# Substitutions in an antibody Fv against a DUF1905 protein

The target is a DUF1905 domain-containing protein from Alphaproteobacteria.

Target sequence: MPHAEITFSTRILRKQDDLPRYVVVKPAHVPGRNSAFPAEVTLNGIGPFERNIRPWGKGSDVFFFNLTAAQCAKAGLKTNDTCQVTITPKG

Starting Fv: VH: QVQLVQSGAEVKKPGASVKVSCKASGYTSTNHAIHWVRQAPGQGLEWMGRIIPGSGDTKYAPRLQDRVTMTRDTSTSTVYMELSSLRSEDTAVYYCARLTNDINEKHYWGQGTTVTVSS VL: DVVMTQSPLSLPVTLGQPASISCKSSQSRLHSYGDIFVNWFQQRPGQSPRRLIYENSYRDSGVPDRFSGSGSGTDFTLKISRVEAEDVGVYYCMQMTQYPFTFGQGTRLEIK

Backbone model:
């Protein structure tokens, strides 16, 4: 059980209006992770949603996961809003 | 009521260029991407790229990026797709479309513009 | 590029019977993808495409409830519970998660 539940606050990001929103997960929040892993995530307590938390790649050490418009709407979140994210790894 | 109305059919020779227009009506935002999708006879759909009308920002499919140019005229709510160095395999119906990932936003498709490339 | 692979490519169905269309996404070894979310489109003969399903499972406004979408990860399915004559056409899955956006090859649904 070295992969405990992780909670942090962050902004909901989006690169363009025809792309999904996403959340960046800093290395400090996923210690010991080098590859994608499955998790359940919540946004301001709304969820859980199943996601694969994936490395950003391209020389970056951060991870990320995408969000659907429906998940953001259910949580009352818009692009650039700050929310409390909870990640519960499944492996 | 949102509509995307495209220019009429075109017949072109290999090596020429074609420029197809797509005019939006009933639609006030220039921040929504307008996409171009083509369909060769009897074939599936191929995404060509998109333009953000307000900024003019573009993204092209890598297969076409050396031949495609998308532009806009915000005063007339019109976007354009120009494909150069035409080949017979560019024969297709060309659609403009408003495509989005947002739940409260509808997709809209133009009626299609047939471009025929023949020698 | 994310490759979307549909099966079957041709789907003859008896009127009133169910239909099921599969769509599978590829993964790139060079870059991580986020989770893929698929849209499903219907193209009736001679018409522009029309969205049926967005974000894997949500029906678009005005789409009959006999259409449903499901799936996650790399495997996605469109189901029609009882095929009607107006359902004849070609069905496409599409990912809009990462550029370039990509469609499946299409599934032609015909009434036997």
């Amino acid at each position: 059980m070295p992969h405990a539940e992780i909670t942090f606050s962050t902004r909901i990001l989006r690169k363009q209006d025809d792309l999904p929103r996403y959340v960046v997960v800093k290395p400090a929040h996923v210690p010991g992770r080098n590859s994608a892993f499955p998790a359940e995530v919540t946004l301001n307590g709304i969820g859980p949603f199943e996601r694969n938390i994936r490395p950003w790649g391209k020389g970056s050490d951060v991870f990320f996961f995408n969000l659907t418009a429906a998940q953001c709407a259910k949580a009352g979140l818009k692009t650039n809003d700050t929310c409390q994210v909870t990640i519960t790894p499944k492996g | 009521q949102v509509q995307l109305v495209q220019s009429g059919a075109e017949v072109k020779k290999p090596g020429a260029s074609v420029k197809v227009s797509c005019k939006a009506s009933g639609y006030t935002s220039t921040n929504h991407a307008i996409h171009w999708v083509r369909q060769a006879p009897g074939q599936g759909l191929e995404w060509m790229g998109r333009i953000i009308p307000g900024s003019g920002d573009t993204k092209y499919a890598p297969r076409l990026q050396d031949r495609v140019t998308m532009t806009r005229d915000t005063s007339t709510s019109t976007v354009y797709m120009e494909l150069s160095s035409l080949r017979s395999e560019d024969t297709a119906v060309y659609y403009c479309a408003r495509l989005t990932n947002d739940i409260n936003e509808k997709h809209y498709w133009g009626q299609g513009t047939t471009v025929t490339v023949s020698s | 590029d994310v490759v979307m692979t549909q099966s079957p490519l041709s789907l003859p169905v008896t009127l009133g019977q169910p239909a099921s269309i599969s769509c599978k996404s590829s993964q790139s070894r060079l870059h991580s993808y986020g989770d893929i979310f698929v849209n499903w489109f219907q193209q009736r003969p001679g018409q522009s495409p029309r969205r049926l399903i967005y974000e894997n499972s949500y029906r678009d406004s005005g789409v009959p409830d006999r259409f449903s979408g499901s799936g996650s990860g790399t495997d996605f399915t469109l189901k029609i519970s009882r095929v009607e004559a107006e359902d004849v056409g070609v069905y496409y899955c599409m990912q809009m998660t990462q550029y370039p956006f990509t469609f499946g090859q299409g599934t032609r649904l015909e009434i036997k």

Numbering is sequential along each chain. H: and L: mark the binder's heavy and light chains, and unprefixed residues belong to the target. All structures and binding effects are computed, and none has been tested experimentally.

The site includes a loop from Arg14 to Arg21, strands bearing Arg51, Asn52, Arg54 and Asn66, and Thr68 leading into a helix that presents Ala69, Ala70 and Ala73. Each round modifies the current lead, initially the starting Fv.

## Round 1: L:His31 to Thr, L:Tyr99 to Phe

L:His31 has no persistent contact, while L:Tyr99 hydrogen-bonds to Asp18 and rests against it and Leu19. My read on this pair: probably a large loss in predicted affinity.

No reliable binding arrangement emerges, and the lead stands. Phenylalanine lacks tyrosine's hydrogen-bonding hydroxyl, a plausible cause, though neither substitution is isolated.

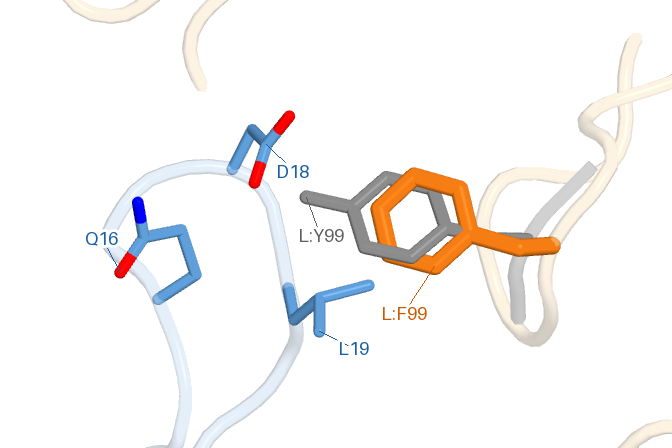
L:Tyr99 to Phe beside Gln16, Asp18 and Leu19, with the old side chain gray, the new one orange and target residues blue. Throughout, dashed lines are the polar contacts of just the one model drawn; a bond that most other predictions lack is treated as absent in the text.

## Round 2: H:Ile34 to Met, H:Asn101 to Gln

H:Ile34 makes no lasting contact, and H:Asn101 hydrogen-bonds to the Asp18 backbone. The thing to know about this pair is that it greatly strengthens the predicted interaction, giving a new lead.

H:Gln101 keeps the bond and also packs against Asp18, plausibly through its extra methylene. H:Met34 stays off the target but could help indirectly. L:Phe37 loses its packing against Asn66.

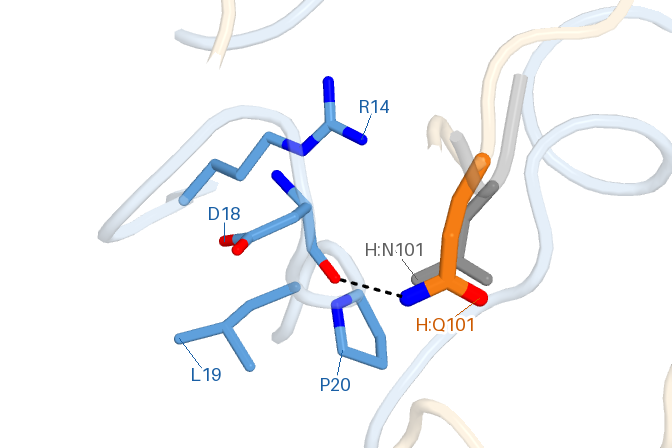
H:Asn101 to Gln with Arg14, Asp18, Leu19 and Pro20.

## Round 3: L:Tyr33 to Ile, L:Asp35 to Asn

The L:Tyr33 backbone hydrogen-bonds to Arg54. L:Asp35 forms a salt bridge with Arg54 and hydrogen-bonds to Asn52 and, through its backbone, Asn66. The predicted verdict: a severely impaired binder, which is set aside.

The model cannot place it with confidence. Asparagine keeps aspartate's size but lacks its charge, so losing the salt bridge may contribute.

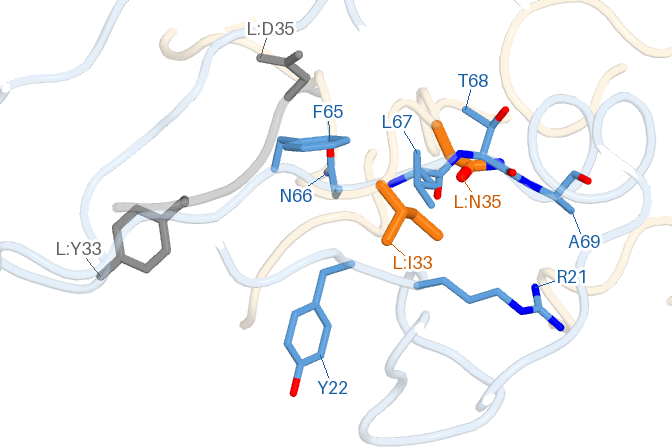
L:Asp35 to Asn and L:Tyr33 to Ile, with target residues including Arg21, Asn66 and Thr68.

## Round 4: H:Leu99 to His, L:Tyr99 to Phe

H:Leu99 only grazes Asp18, to which L:Tyr99 hydrogen-bonds. All told, this variant is predicted to bind far more weakly, and the lead stays.

Its contacts are uncertain. A second loss involving L:Phe99 adds suspicion about the missing hydroxyl, although a polar histidine might also disturb heavy-chain packing.

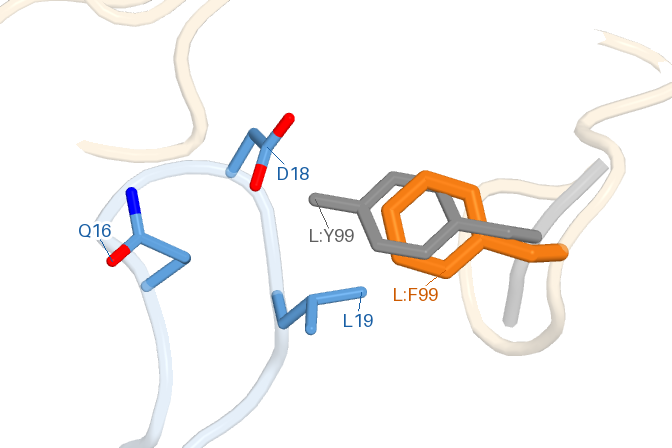
L:Tyr99 to Phe with Gln16, Asp18 and Leu19.

## Round 5: L:Asp35 to Gln, L:Thr97 to Phe

L:Asp35 engages Asn52, Arg54 and Asn66, while L:Thr97 brushes Leu19, Pro20 and Asn66. For predicted binding, this pair is very harmful, and it is dropped.

No dependable complex results. Glutamine removes the charge facing Arg54, and phenylalanine may be too bulky for threonine's space.

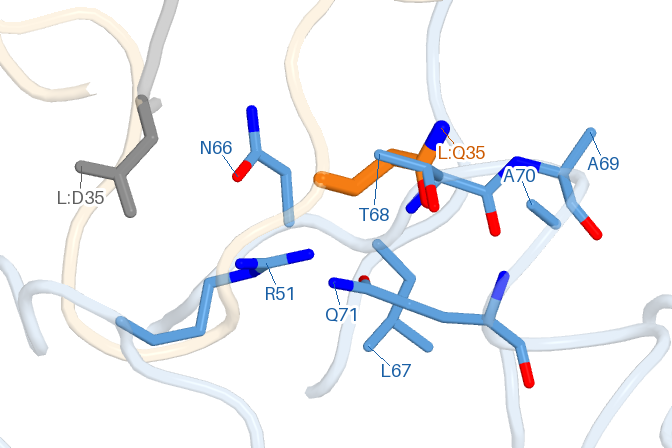
L:Asp35 to Gln with Arg51 and the stretch from Asn66 to Gln71.

## Round 6: H:His35 to Tyr, L:Ser32 to Met

H:His35 both hydrogen-bonds to and packs against Asp18. L:Ser32 skims Arg54, Pro55 and Trp56. My read: probably a large loss in computed affinity, so the lead holds.

H:Tyr35 keeps the bond without the packing, and L:Met32 grazes Phe64. H:Ile103 gains Ala73, but H:His32 loses its bond to Asp17, H:Ile52 its packing against Gln16, and H:Gln101 its packing against Asp18. The larger ring may push the target loop out of place.

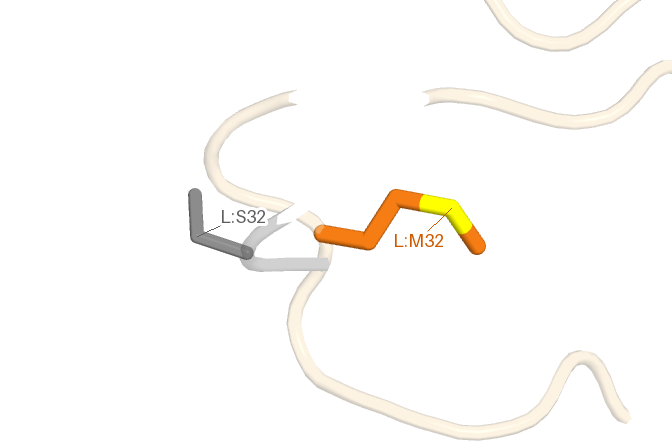
L:Ser32 to Met, with no target residue near enough to draw.

## Round 7: H:Asp102 to Glu, L:His31 to Asp

H:Asp102 forms salt bridges with Arg14 and Arg21, while L:His31 has no regular partner. The thing to know is that this pair leaves the predicted interaction about the same, and it is not kept.

H:Glu102 retains both bridges, suggesting that charge matters more than length here. L:Asp31 lightly touches Pro55 and Lys58.

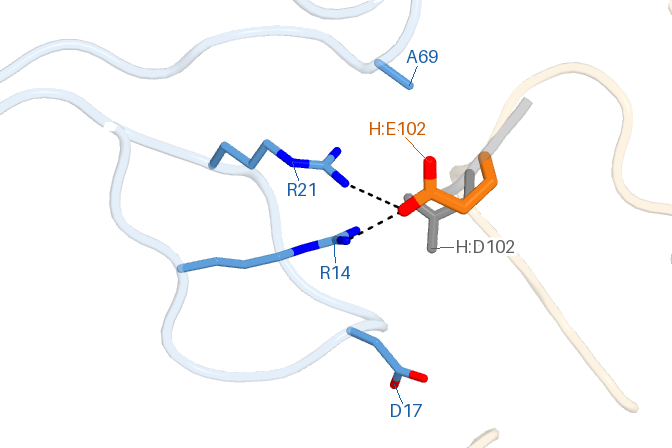
H:Asp102 to Glu with Arg14, Asp17, Arg21 and Ala69.

## Round 8: H:Ile52 to Val, H:Ile103 to Val, L:Val38 to Pro

H:Ile52 lies against Gln16 and H:Ile103 against Ala69 and Ala70, while L:Val38 has no stable contact. The predicted verdict: an improved binder, and the new lead.

Both new valines preserve those contacts, L:Pro38 adds none, and H:Ala33 loses its packing against Asp18. The contacts do not explain the gain, though proline might stiffen its loop.

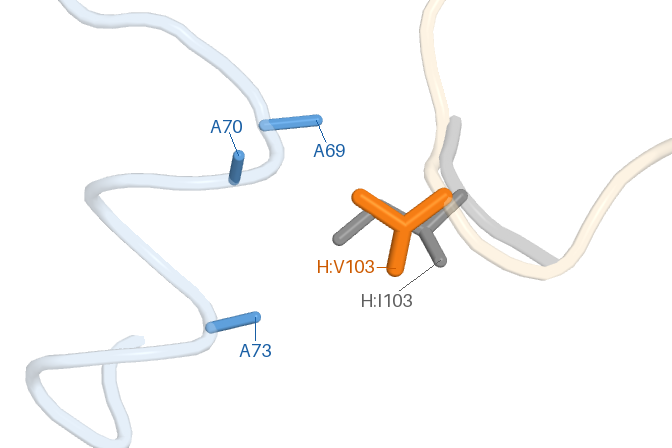
H:Ile103 to Val with Ala69, Ala70 and Ala73.

## Round 9: H:Thr28 to Ile, L:Tyr99 to Glu

H:Thr28 lacks a consistent contact, whereas L:Tyr99 holds Asp18 and Leu19. All told, this variant is expected to bind more weakly, leaving the lead unchanged.

H:Ile28 remains unengaged. L:Glu99 hydrogen-bonds to Gln16 but brings negative charge close to Asp18, and L:Asp35 loses packing against Arg51. Repulsion and the missing ring probably outweigh the new bond.

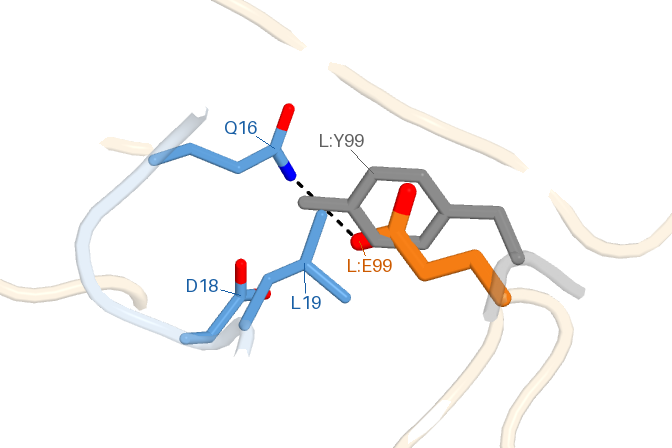
L:Tyr99 to Glu with Gln16, Asp18 and Leu19.

## Round 10: H:Val103 to Leu, L:Asp35 to Ser, L:Glu55 to Tyr

H:Val103 covers Ala69 and Ala70, and L:Asp35 contacts Arg51, Asn52, Arg54 and Asn66. L:Glu55 rests against Thr68 and Ala69 and hydrogen-bonds to the backbone of Ala69 and Ala70. For modelled binding, these substitutions are very harmful, and none is kept.

The binding geometry is unresolved. A carboxylate suits the exposed amides at a helix's start, so tyrosine may forfeit that fit, while serine cannot form the Arg54 salt bridge.

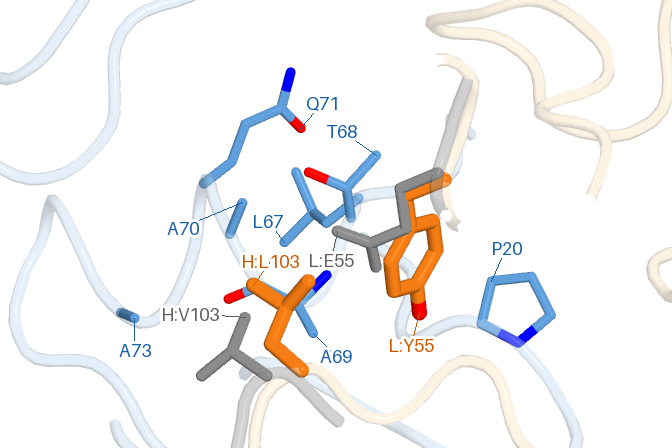
L:Glu55 to Tyr and H:Val103 to Leu, with target residues including Thr68, Ala69, Ala70 and Ala73.

## Round 11: H:Leu99 to Met, H:Thr100 to Ile, H:Asp102 to Glu

H:Leu99 grazes Asp18, H:Thr100 grazes Asp17, and H:Asp102 pairs with Arg14 and Arg21. My read: probably a gain in predicted affinity, making this the current lead.

H:Met99 brushes Asp17 and Asp18, H:Ile100 packs against Asp17, and H:Glu102 keeps both bridges. H:Ala33 regains Asp18, and the H:Gln101 backbone bonds to Arg14. Closer packing around the loop may explain the gain, but no substitution can claim it alone.

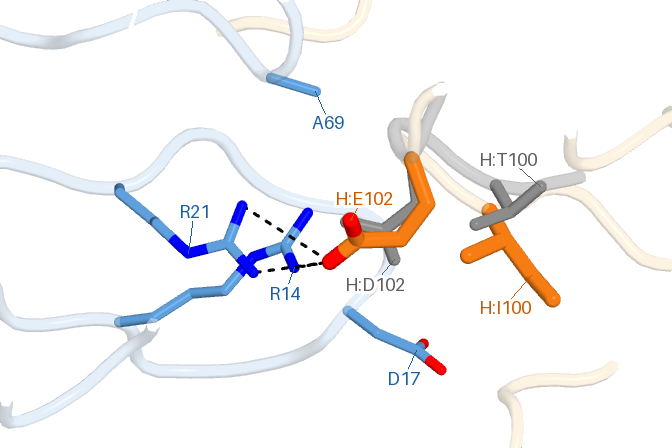
H:Asp102 to Glu and H:Thr100 to Ile with Arg14, Asp17, Arg21 and Ala69.

## Round 12: H:Asn31 to Lys, H:Val103 to Ile

H:Asn31 skims Gln16 and Asp17, while H:Val103 now covers Ala69, Ala70 and Ala73. The thing to know is that this pair leaves the modelled interaction essentially alone, so the lead stays.

The H:Lys31 backbone bonds to Gln16, but H:Ile103 misses Ala73 and H:Ala33 loses Asp18. These small changes may cancel.

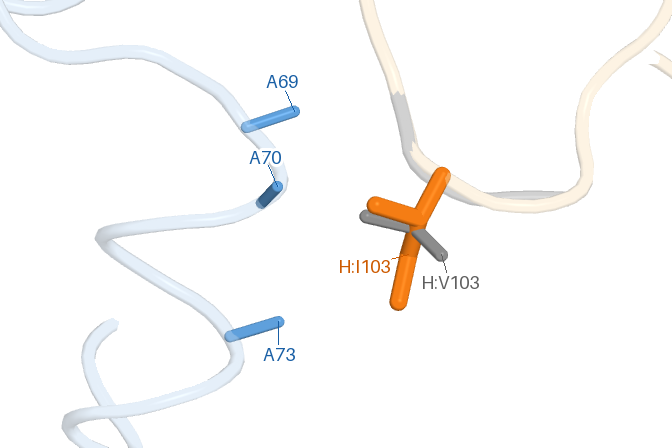
H:Val103 to Ile with Ala69, Ala70 and Ala73.

## Round 13: L:Phe37 to Lys, L:Thr97 to Leu, L:Tyr99 to Arg

L:Phe37 lies against Arg51 and Thr68, L:Thr97 brushes Leu19, Pro20 and Asn66, and L:Tyr99 holds Asp18 and Leu19. The predicted verdict: a greatly impaired binder, which is discarded.

No trustworthy placement is found. Removing both aromatic rings probably costs packing, and lysine may repel Arg51.

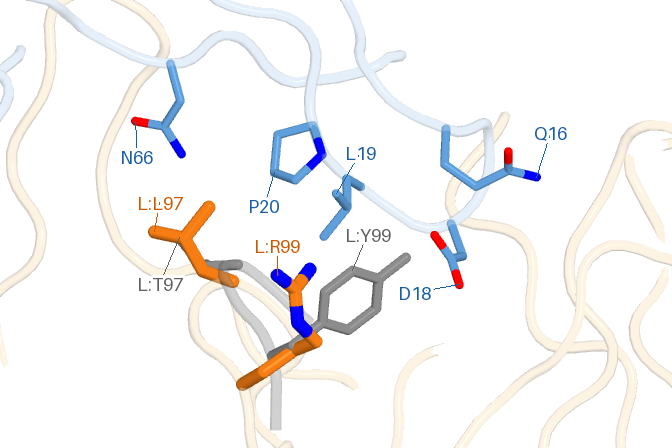
L:Tyr99 to Arg and L:Thr97 to Leu with Gln16, Asp18, Leu19, Pro20 and Asn66.

## Round 14: H:Met99 to Leu, L:Leu30 to Gln, L:Tyr58 to Asn

H:Met99 brushes Asp17 and Asp18, L:Leu30 has no lasting contact, and L:Tyr58 rests on Ala70. All told, this variant is predicted to bind much like the lead, which remains.

H:Leu99 grazes Asp18, L:Asn58 grazes Ala70, and L:Gln30 stays unengaged. H:Gln101 loses packing against Leu19. The surrendered contacts appear to contribute little.

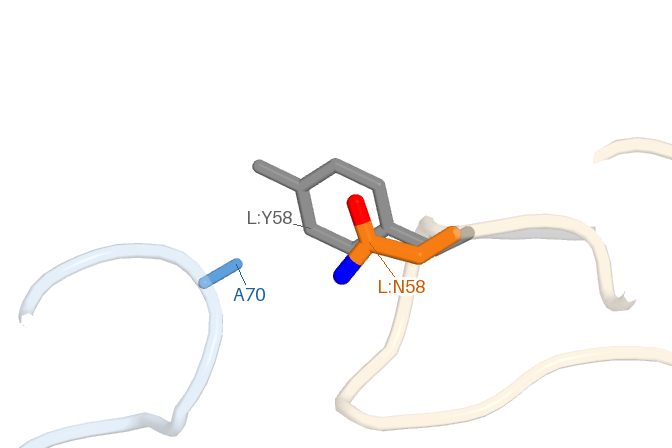
L:Tyr58 to Asn beside Ala70.

## Round 15: H:Ala33 to Ser, H:Glu105 to Thr, L:Leu30 to Glu

H:Ala33 packs against Asp18, while H:Glu105 and L:Leu30 lack persistent contacts. For predicted binding, these substitutions are inconsequential, and none is adopted.

H:Ser33 hydrogen-bonds to Asp17 and Asp18, L:Glu30 skims Lys58, and H:Thr105 stays clear. H:Val52 loses Gln16. The new bonds may only repay that loss and the cost of stripping water from polar groups.

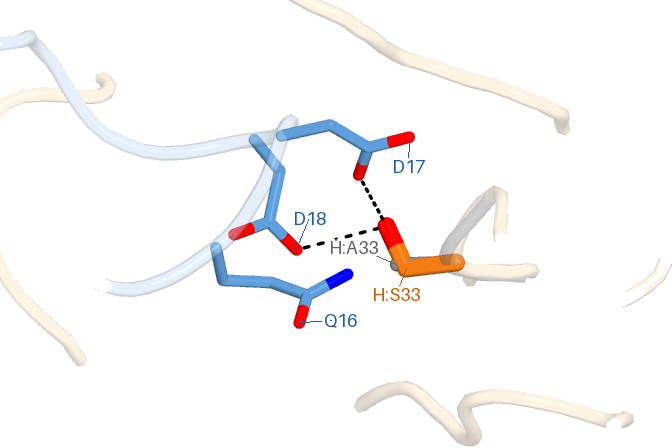
H:Ala33 to Ser with Gln16, Asp17 and Asp18.

## Round 16: H:Met99 to Leu, L:Tyr58 to Asn

H:Met99 lightly touches Asp17 and Asp18, and L:Tyr58 covers Ala70. My read: probably no real difference in predicted affinity, and the lead stands.

The replacements graze Asp18 and Ala70 respectively, and H:Gln101 again loses Leu19. This suggests that L:Gln30 masks no substantial penalty in round 14.

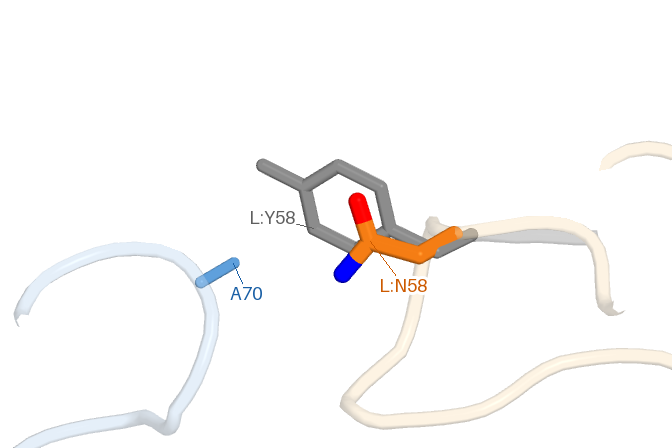
L:Tyr58 to Asn with Ala70.

## The resulting design

The best design comes from round 11 and is predicted to bind far better than the start, with a confidently modelled interface. It carries H:Ile34 to Met, H:Ile52 to Val, H:Leu99 to Met, H:Thr100 to Ile, H:Asn101 to Gln, H:Asp102 to Glu, H:Ile103 to Val and L:Val38 to Pro.

Final Fv: VH: QVQLVQSGAEVKKPGASVKVSCKASGYTSTNHAMHWVRQAPGQGLEWMGRIVPGSGDTKYAPRLQDRVTMTRDTSTSTVYMELSSLRSEDTAVYYCARMIQEVNEKHYWGQGTTVTVSS VL: DVVMTQSPLSLPVTLGQPASISCKSSQSRLHSYGDIFPNWFQQRPGQSPRRLIYENSYRDSGVPDRFSGSGSGTDFTLKISRVEAEDVGVYYCMQMTQYPFTFGQGTRLEIK

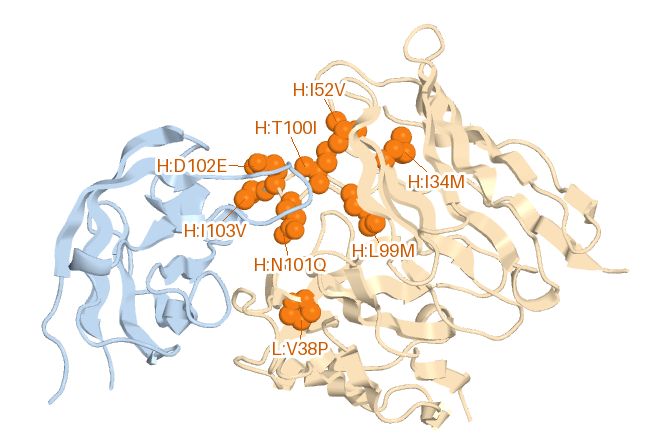
The final complex, with the target pale blue, the binder pale orange and side chains that differ from the start as orange spheres.

## What this target wants

Because substitutions come in groups, preferences at single positions are inferences. The predictions favor a snug pocket around Asp18, with hydrogen bonds from H:His35, H:Gln101 and L:Tyr99, positive charge from H:Arg50 and aromatic packing from L:Phe101. Next to it, H:Ile100 packs against Asp17.

They also favor acidic side chains at three sites: H:Asp102 or H:Glu102 facing Arg14 and Arg21, L:Asp35 facing Asn52 and Arg54, and L:Glu55 at the start of the helix. Nonpolar H:Val103 or H:Ile103 suits the helical alanines, and aromatic L:Phe37 suits Arg51 and Thr68.

The predictions argue against replacing L:Tyr99, neutralizing L:Asp35, adding bulk at H:His35 or L:Thr97, and placing like charges beside Asp18 or Arg51.